The target is RuvA, a subunit of the Holliday junction branch migration complex of Prochlorococcus marinus: MISWINGDLVDLWQTNQKFFVLINCQGLGYEIQILESFFLKLRKNQISTKNITLWVKHIKKEDSDLLFGFTSNEQKNFFIEILSIRGVGSQIGIGILNKFSISEVINAIKTQDKKLICSVPGIGQKMSERLILELKSKFKSEILSEEEKSKGELEIKDPEINKMIEDLQLTLQSLSYKNKEINNILPIIIKEIDLLGKKENNLSFEKLLKLAMRYLDEDSSNIAR

The starting design is a 90-residue minibinder: SSEFDRFSRAAFRASRAEFERRLREYEAQGKPQLFQETMAIILRQVEEIAEGLRQQYDEGSPEFLYYRGEIRRFFARLFAQLFAARARLQ

Co-folded model of the target and the binder:
Amino acid sequence: MISWINGDLVDLWQTNQKFFVLINCQGLGYEIQILESFFLKLRKNQISTKNITLWVKHIKKEDSDLLFGFTSNEQKNFFIEILSIRGVGSQIGIGILNKFSISEVINAIKTQDKKLICSVPGIGQKMSERLILELKSKFKSEILSEEEKSKGELEIKDPEINKMIEDLQLTLQSLSYKNKEINNILPIIIKEIDLLGKKENNLSFEKLLKLAMRYLDEDSSNIAR
Amino acid sequence: SSEFDRFSRAAFRASRAEFERRLREYEAQGKPQLFQETMAIILRQVEEIAEGLRQQYDEGSPEFLYYRGEIRRFFARLFAQLFAARARLQ
Repeated sequence: MISWINGDLVDLWQTNQKFFVLINCQGLGYEIQILESFFLKLRKNQISTKNITLWVKHIKKEDSDLLFGFTSNEQKNFFIEILSIRGVGSQIGIGILNKFSISEVINAIKTQDKKLICSVPGIGQKMSERLILELKSKFKSEILSEEEKSKGELEIKDPEINKMIEDLQLTLQSLSYKNKEINNILPIIIKEIDLLGKKENNLSFEKLLKLAMRYLDEDSSNIAR
Repeated sequence: SSEFDRFSRAAFRASRAEFERRLREYEAQGKPQLFQETMAIILRQVEEIAEGLRQQYDEGSPEFLYYRGEIRRFFARLFAQLFAARARLQ
């Protein structure tokens, strides 16, 4: 399964209401469906066409492979959780994220704004009610975190920083830290990245990994009391 | 026991040797497939040693905690080196 892609833009096109890129990864061309917002930025030359990183959801079908690309792992994971809901396919999932940011969807869930959710093509009243109910349960942690984020700037939009965070999560998981522990220290790491980004030349993956392990090992020591 | 200690030390030496060989090849060629292959080897090596640790000592024992720390520190360095190489090649 393909989980992410890094490469250079070769082509972009629209077919009906679907938006695509062709990415050259060392001589291999990958056709990836993307969000309209990212497509428009690429078409208007508002984003570099080189060294593009996309987080990919790979959907394998009998007759084809579909790749859906996102500019952040958060978007990809949100898309995956939407698809886990019965009756929700990839087109509805893309439709939601084409129309609304993650924050807007989370707010609509919190306020039970069925009318906003119904504005997505293919979503009727009953599906909107199911989406709100099931997403409220699935994103309970994110709903609380979104309220906390309203107090500060914890969102990271830099693709290089997002790559470091995903690499960090993979590394910590591979070292047998529990996902709950990792999720608890991520806000602290993101805050440190923001501070280090202001200094500019001090940000490295090694520094972030050492910092994360220090916090995780300190927390384990406190639990072992 | 001294048997697991000998095993883990030999496993760390073998893991470093294999990693350094693959890292040099990746740095020389810059192919994404070589990065993925090197990552897969690290992941497999971590799991193999960690499984041996779980079979030898109870979780929470002083020996388990000690060797878990050794495994984490050793492989953290390998991950850091691999990601640093990728950053330089991009």

The site is a mostly helical surface formed by target residues from Lys163 to Tyr177 and from Phe205 to Asp217, where hydrophobic side chains lie among polar and charged ones. Binder helix 3 supplies most of the starting contacts, through Arg72, Ala76, Phe79, Ala80, Phe83 and Arg86, and helix 2 adds Met39. All structures and binding changes here are computed predictions, not measurements.

## Variant 1: M39F

Met39, in binder helix 2, rests against target Leu170. With M39F, the variant ranks slightly better than the start and becomes the incumbent. Phe39 keeps that contact, and binder Leu43 now meets target Ser174. A rigid ring probably covers the leucine a little better than flexible methionine does.

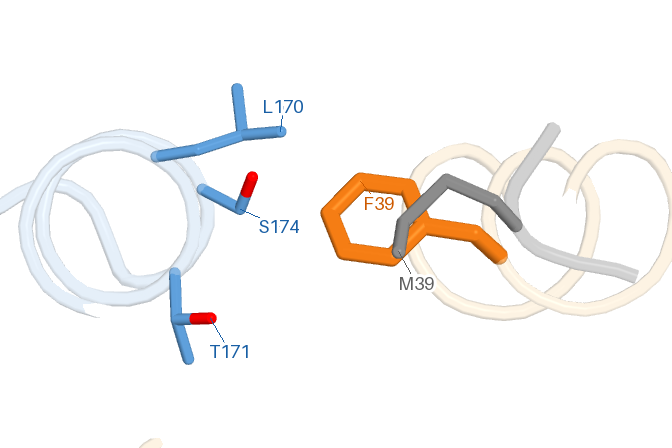
M39F beside target Leu170, Thr171 and Ser174, with the old side chain gray, the new one orange and target residues blue. Throughout, dashed lines are the polar contacts of just the one model drawn; the description keeps to bonds found in a majority of the models.

## Variant 2: L65V, G69Q, F83K

In binder helix 3, Leu65 grazes target Ala224, Gly69 has no steady partner, and Phe83 lies against target Asp167 and Phe205. Changing all three scores far below the incumbent. In a shifted pose, Val65 meets target Trp55 and Gln69 meets target Asp217. Lys83 keeps both neighbours, adding a salt bridge to Asp167 and hydrogen bonds to its backbone and to target Thr171. These may not repay the loss of an aromatic ring, though no change is isolated.

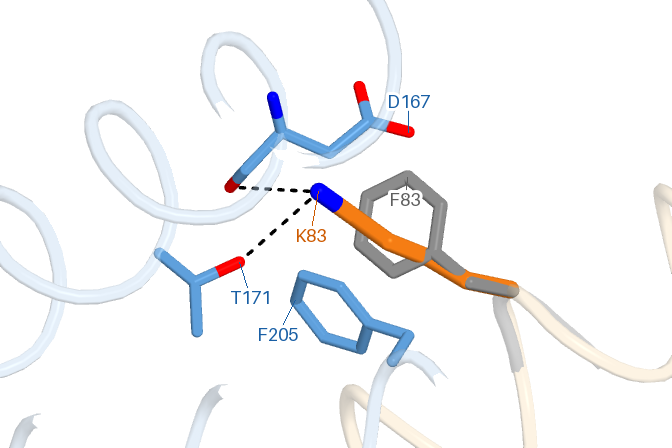
F83K with target Asp167, Thr171 and Phe205, the old binder overlaid on the new pose.

## Variant 3: G69Q, F79L, F83N

G69Q now accompanies changes to binder Phe79, which covers target Thr171, Ser174 and Leu175, and Phe83, beside target Asp167 and Phe205. Predicted affinity is far lower, and the incumbent stays. The binder cannot be placed reliably, so its contacts are unknown. Removing both rings plausibly strips out the hydrophobic centre of the interface.

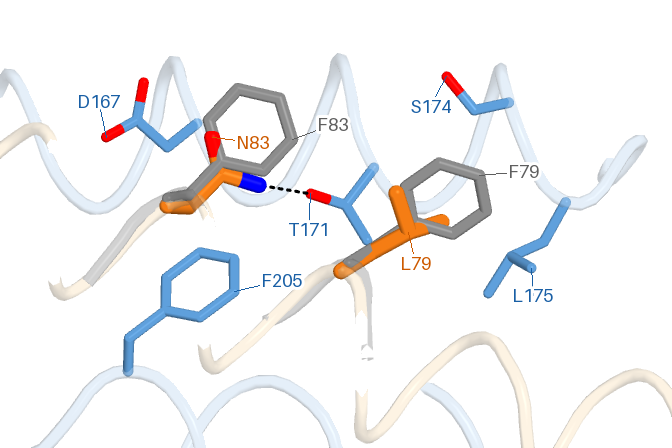
F79L and F83N in overlay, with target Asp167, Thr171, Ser174, Leu175 and Phe205.

## Variant 4: R16E, F64Y, F83Y

Binder Arg16 (helix 1) and Phe64 (helix 3) make no steady contact, while Phe83 touches target Asp167 and Phe205. The variant ranks about level with the incumbent and is not kept. Tyr83 holds the same partners, and binder Phe39 also reaches target Ser174. Retaining the ring appears to preserve the packing.

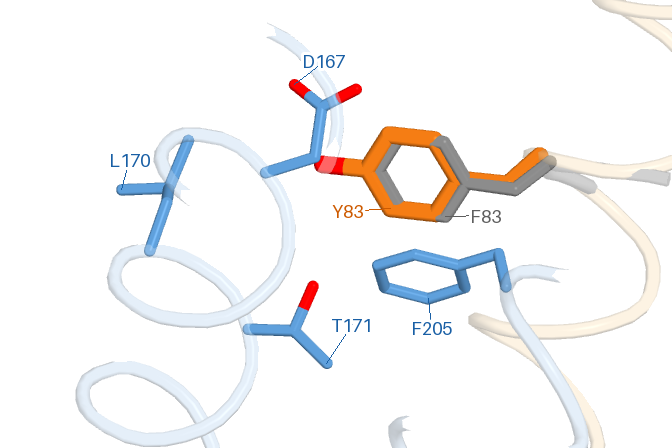
F83Y with target Asp167, Leu170, Thr171 and Phe205.

## Variant 5: L43A, A50L, R73L

In binder helix 2, Leu43 sits against target Ser174 and Ala50 has no steady partner; in helix 3, Arg73 brushes target Met213. The combination scores above the incumbent and replaces it. The pose shifts, with Ala43, Leu50 and Leu73 only skimming target Ser174, Ser176 and Met213, respectively. Binder Phe39 gains target Thr171, and binder Val46 gains target Leu175. The benefit may come from helix 2 settling differently, but no single change can take the credit.

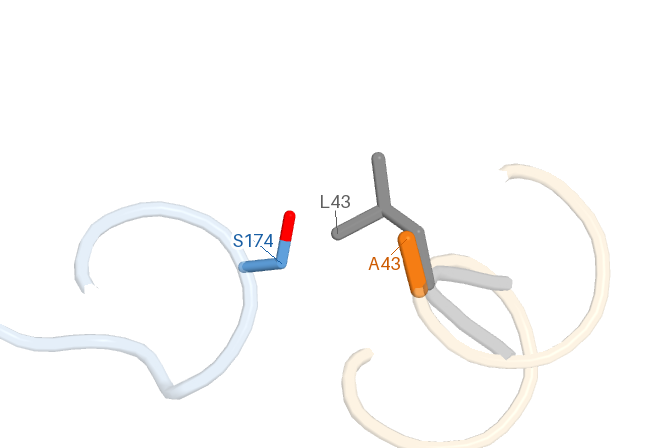
L43A in overlay, with target Ser174.

## Variant 6: L50A, G52V, R77D

Binder Leu50 lightly touches target Ser176, whereas Gly52 (helix 2) and Arg77 (helix 3) lack steady contacts. Predicted affinity is essentially unchanged, so the incumbent stands. None of the new side chains engages the target, although a shift brings binder Glu47 to target Trp55 and binder Glu51 to target Trp4. Leu50 seems dispensable in this setting.

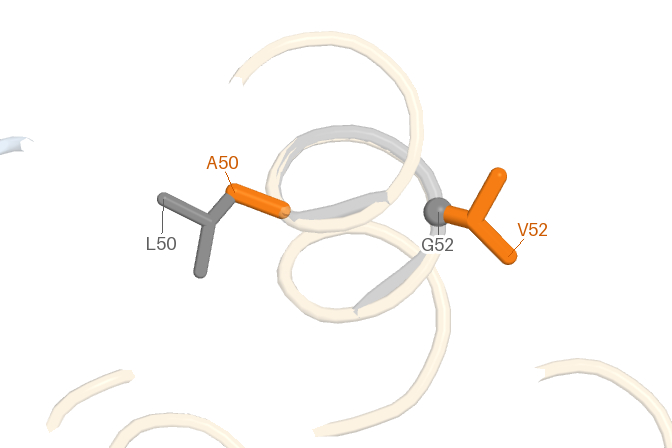
L50A and G52V in overlay, with no target residue near enough to draw.

## Variant 7: D58P

Asp58 lies in a binder loop, with no steady target contact. D58P scores about the same as the incumbent and is set aside. Proline is equally unengaged, which probably explains the tolerance. The altered pose puts binder Arg22, Ala40 and Ile41 by the target's Arg86 and parts binder Val46 from target Leu175.

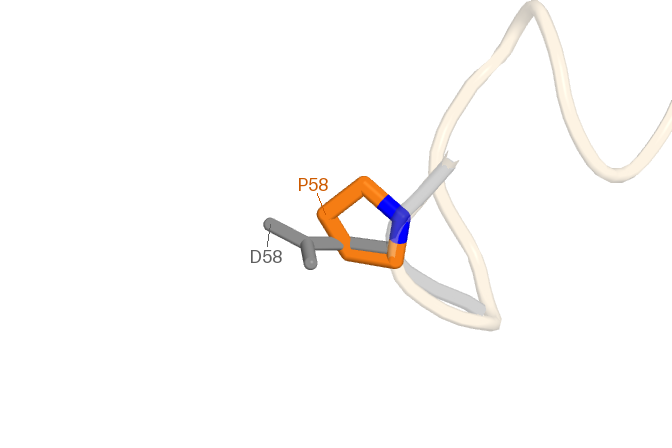
D58P in overlay, with no target residue in drawing range.

## Variant 8: L73F, F75V, F83Y

Along binder helix 3, Leu73 grazes target Met213, Phe75 grazes target Leu175, and Phe83 rests on target Asp167 and Phe205. This variant ranks worse than the incumbent. Phe73 remains marginal, Val75 presses against target Leu175, and Tyr83 adds hydrogen bonds to target Thr171 and the Asp167 backbone. The binder moves, its Val46 leaving Leu175. Since F83Y is tolerated in variant 4, the other two changes are the likelier cause.

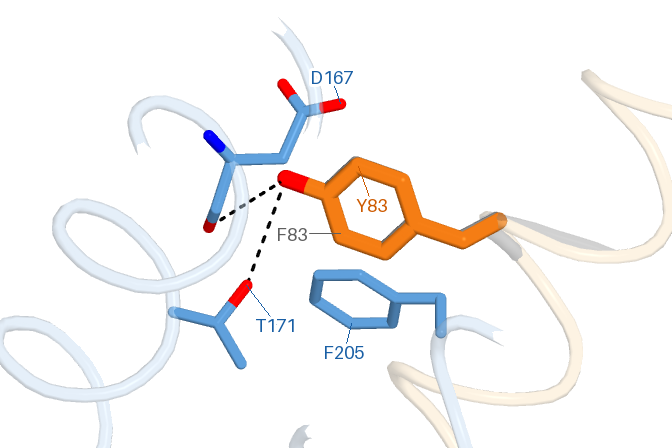
F83Y in overlay, with target Asp167, Thr171 and Phe205.

## Variant 9: Q33A, I41F, I42V

Gln33, Ile41 and Ile42 belong to binder helix 2, and none holds a steady target contact. The variant ranks alongside the incumbent, which is retained. After a shift, binder Gln36 meets target Thr49 and Ala33 just reaches it, while Phe41 and Val42 remain unengaged. Such peripheral contacts apparently add little.

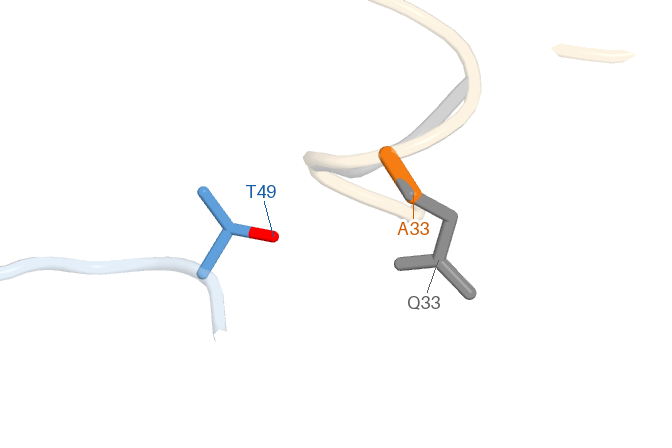
Q33A in overlay, with target Thr49.

## Variant 10: A76V

Ala76, in binder helix 3, faces target Met213. Predicted affinity is lower with A76V, and the change is dropped. Valine touches target Leu175 and Leu209 as well as Met213, but the pose moves: binder Phe39, Val46 and Ala80 lose target Thr171, Leu175 and Glu206, respectively. The branched side chain probably wedges apart surfaces that fit closely around alanine.

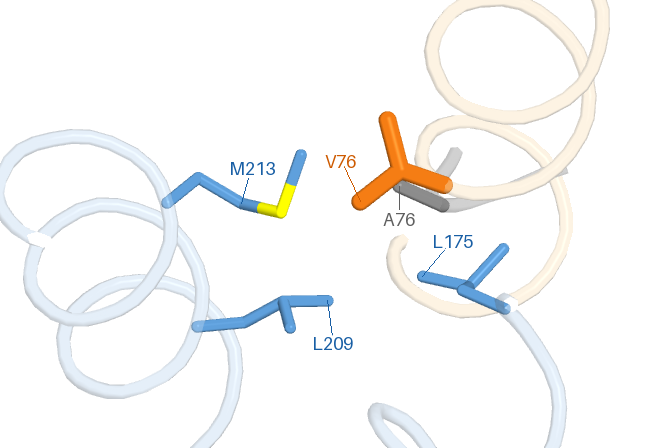
A76V with target Leu175, Leu209 and Met213.

## Variant 11: F39S

Binder Phe39 covers target Leu170 and Thr171. F39S scores slightly below the incumbent. Serine holds no steady contact, and the repositioned binder reaches target Trp4, Trp55 and Asn73 through Gly60 and Pro62. As in variant 1, the ring seems to make a modest packing contribution.

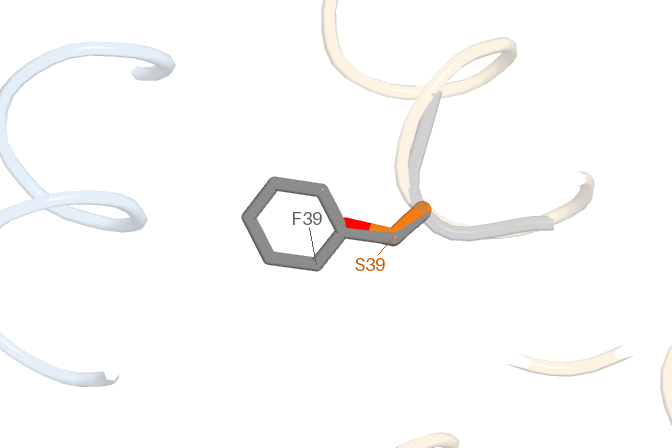
F39S in overlay, with no target residue close enough to show.

## Variant 12: A84E

Ala84, in binder helix 3, has no steady partner on the target. A84E leaves predicted affinity about where it is and is not carried forward. Glu84 approaches the like-charged target Glu206, while binder Phe39 and Val46 lose target Thr171 and Leu175. These contacts do not explain why there is no penalty.

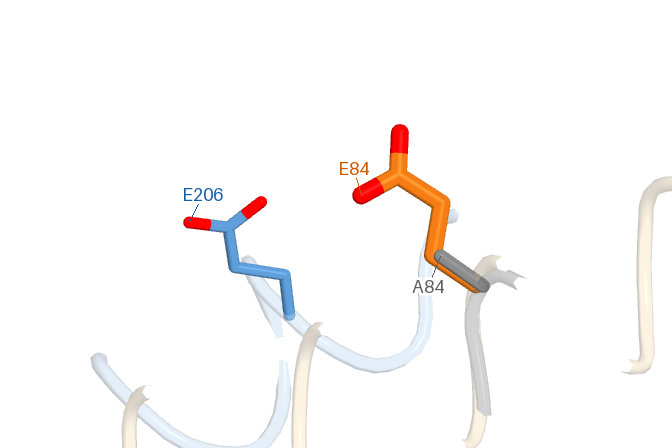
A84E with target Glu206.

## Variant 13: F39Q, R72I, F79Y

Binder Phe39 touches target Leu170 and Thr171, and binder Phe79 spans target Thr171, Ser174 and Leu175. Binder Arg72 hydrogen-bonds to the target backbone at Leu175 and Ser176 and leans on Tyr177. With all three changed, the variant ranks worse than the incumbent. Gln39 disengages, Ile72 keeps only packing against target Leu175 and Tyr177, and Tyr79 adds a hydrogen bond to target Ser174. Binder Arg68 now bonds to target Ser176. Losing the Phe39 ring and the Arg72 hydrogen bonds may outweigh these gains, though the effects cannot be separated.

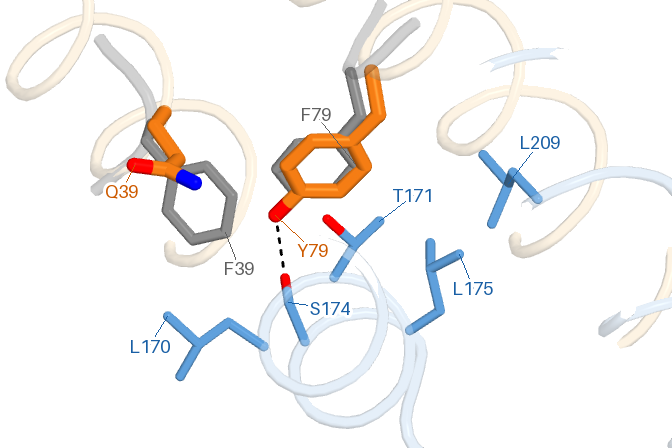
F79Y and F39Q with target Leu170, Thr171, Ser174, Leu175 and Leu209.

## Variant 14: F39S, F83W, R86K

Binder Phe39 lies on target Leu170 and Thr171, and binder Phe83 on target Asp167 and Phe205. Arg86, in helix 3, forms a salt bridge with that aspartate, near target Lys163. The variant scores below the incumbent. In a shifted pose, Ser39 touches target Leu170 and bonds through its backbone to Ser174. Trp83 adds target Met164 and a hydrogen bond to Asp167, and Lys86 preserves the salt bridge. F39S is slightly unfavorable alone, so it may account for part of the decline.

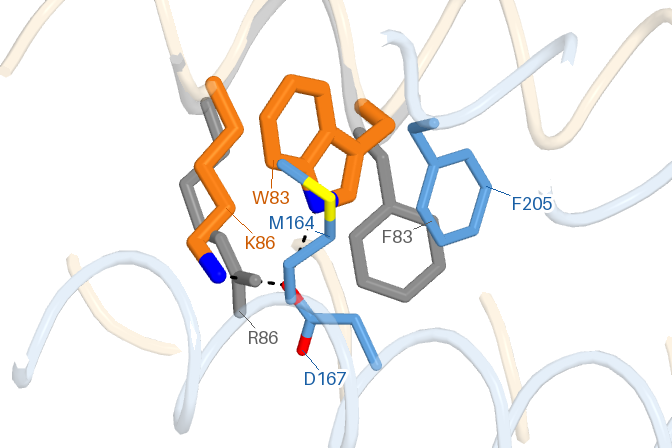
F83W and R86K in overlay, with target Met164, Asp167 and Phe205.

## Variant 15: F7Y, R68L, A80I

Binder Phe7 (helix 1) and Arg68 (helix 3) have no steady contacts, while Ala80 (helix 3) touches target Glu206. Predicted affinity is slightly higher, making this the incumbent. The pose adjusts, and Ile80 reaches target Leu209 and Lys210 as well as Glu206; Tyr7 and Leu68 stay unengaged. Isoleucine plausibly suits the leucine and the nonpolar stems of the charged side chains, although A80I is not tested alone.

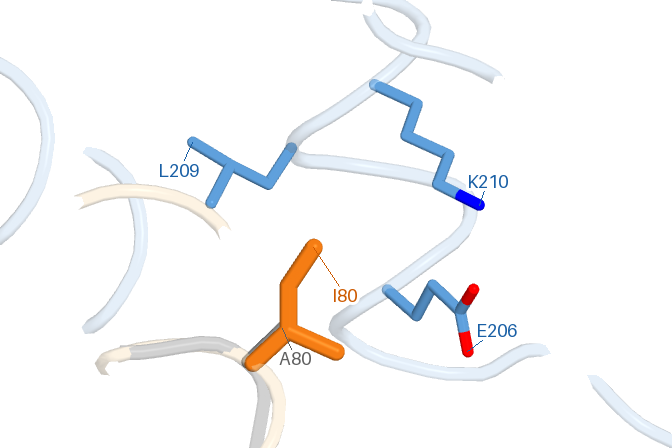
A80I in overlay, with target Glu206, Leu209 and Lys210.

## Variant 16: A76S

Binder Ala76 still rests against target Met213. A76S ranks about even with the incumbent, so alanine stays. Serine keeps the same contact. Set beside A76V, this suggests that small size matters more here than hydrophobicity.

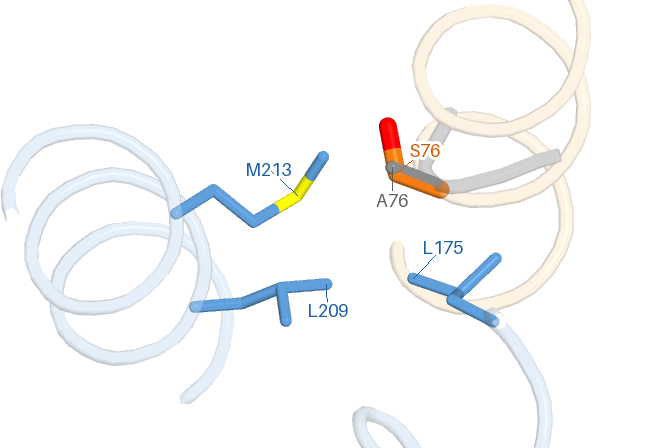
A76S with target Leu175, Leu209 and Met213.

## Final design and target preferences

The best design overall is variant 15: SSEFDRYSRAAFRASRAEFERRLREYEAQGKPQLFQETFAIIARQVEEILEGLRQQYDEGSPEFLYYLGEIRLFFARLFIQLFAARARLQ

It carries F7Y, M39F, L43A, A50L, R68L, R73L and A80I, ranks far better than the start, and has a confidently predicted interface.

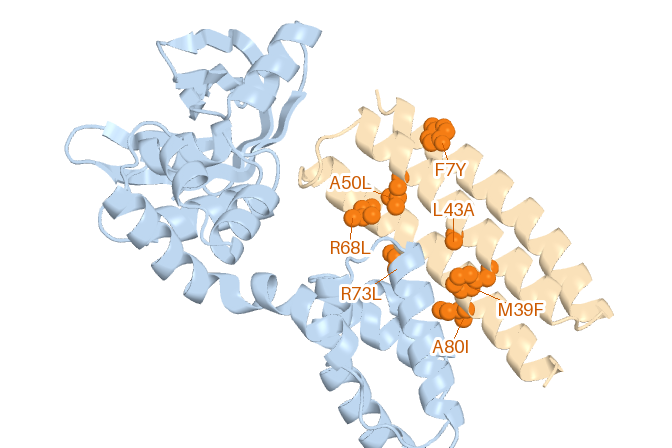
The final complex, with the target pale blue, the binder pale orange and side chains that differ from the start as orange spheres.

The predictions favor a binder whose helix 3 lays Phe79 over target Thr171, Ser174 and Leu175, and Phe83 against target Asp167 and Phe205. Tyrosine appears tolerable at binder position 83, whereas lysine, asparagine and tryptophan occur only in combinations that rank worse. Position 76 needs a small side chain, alanine or serine, opposite target Met213, while position 80 accommodates isoleucine beside target Leu209. Binder Arg72 and Arg86 flank this packing with hydrogen bonds to the target backbone and a salt bridge to Asp167, though neither is changed alone.

On binder helix 2, the predictions modestly favor phenylalanine at position 39 over target Leu170 and Thr171, and the best design also sets Val46 against target Leu175. They argue against valine at position 76, against removing both central rings, and against trading nonpolar packing for extra hydrogen bonds. Changes confined to positions with little or no target contact make little predicted difference.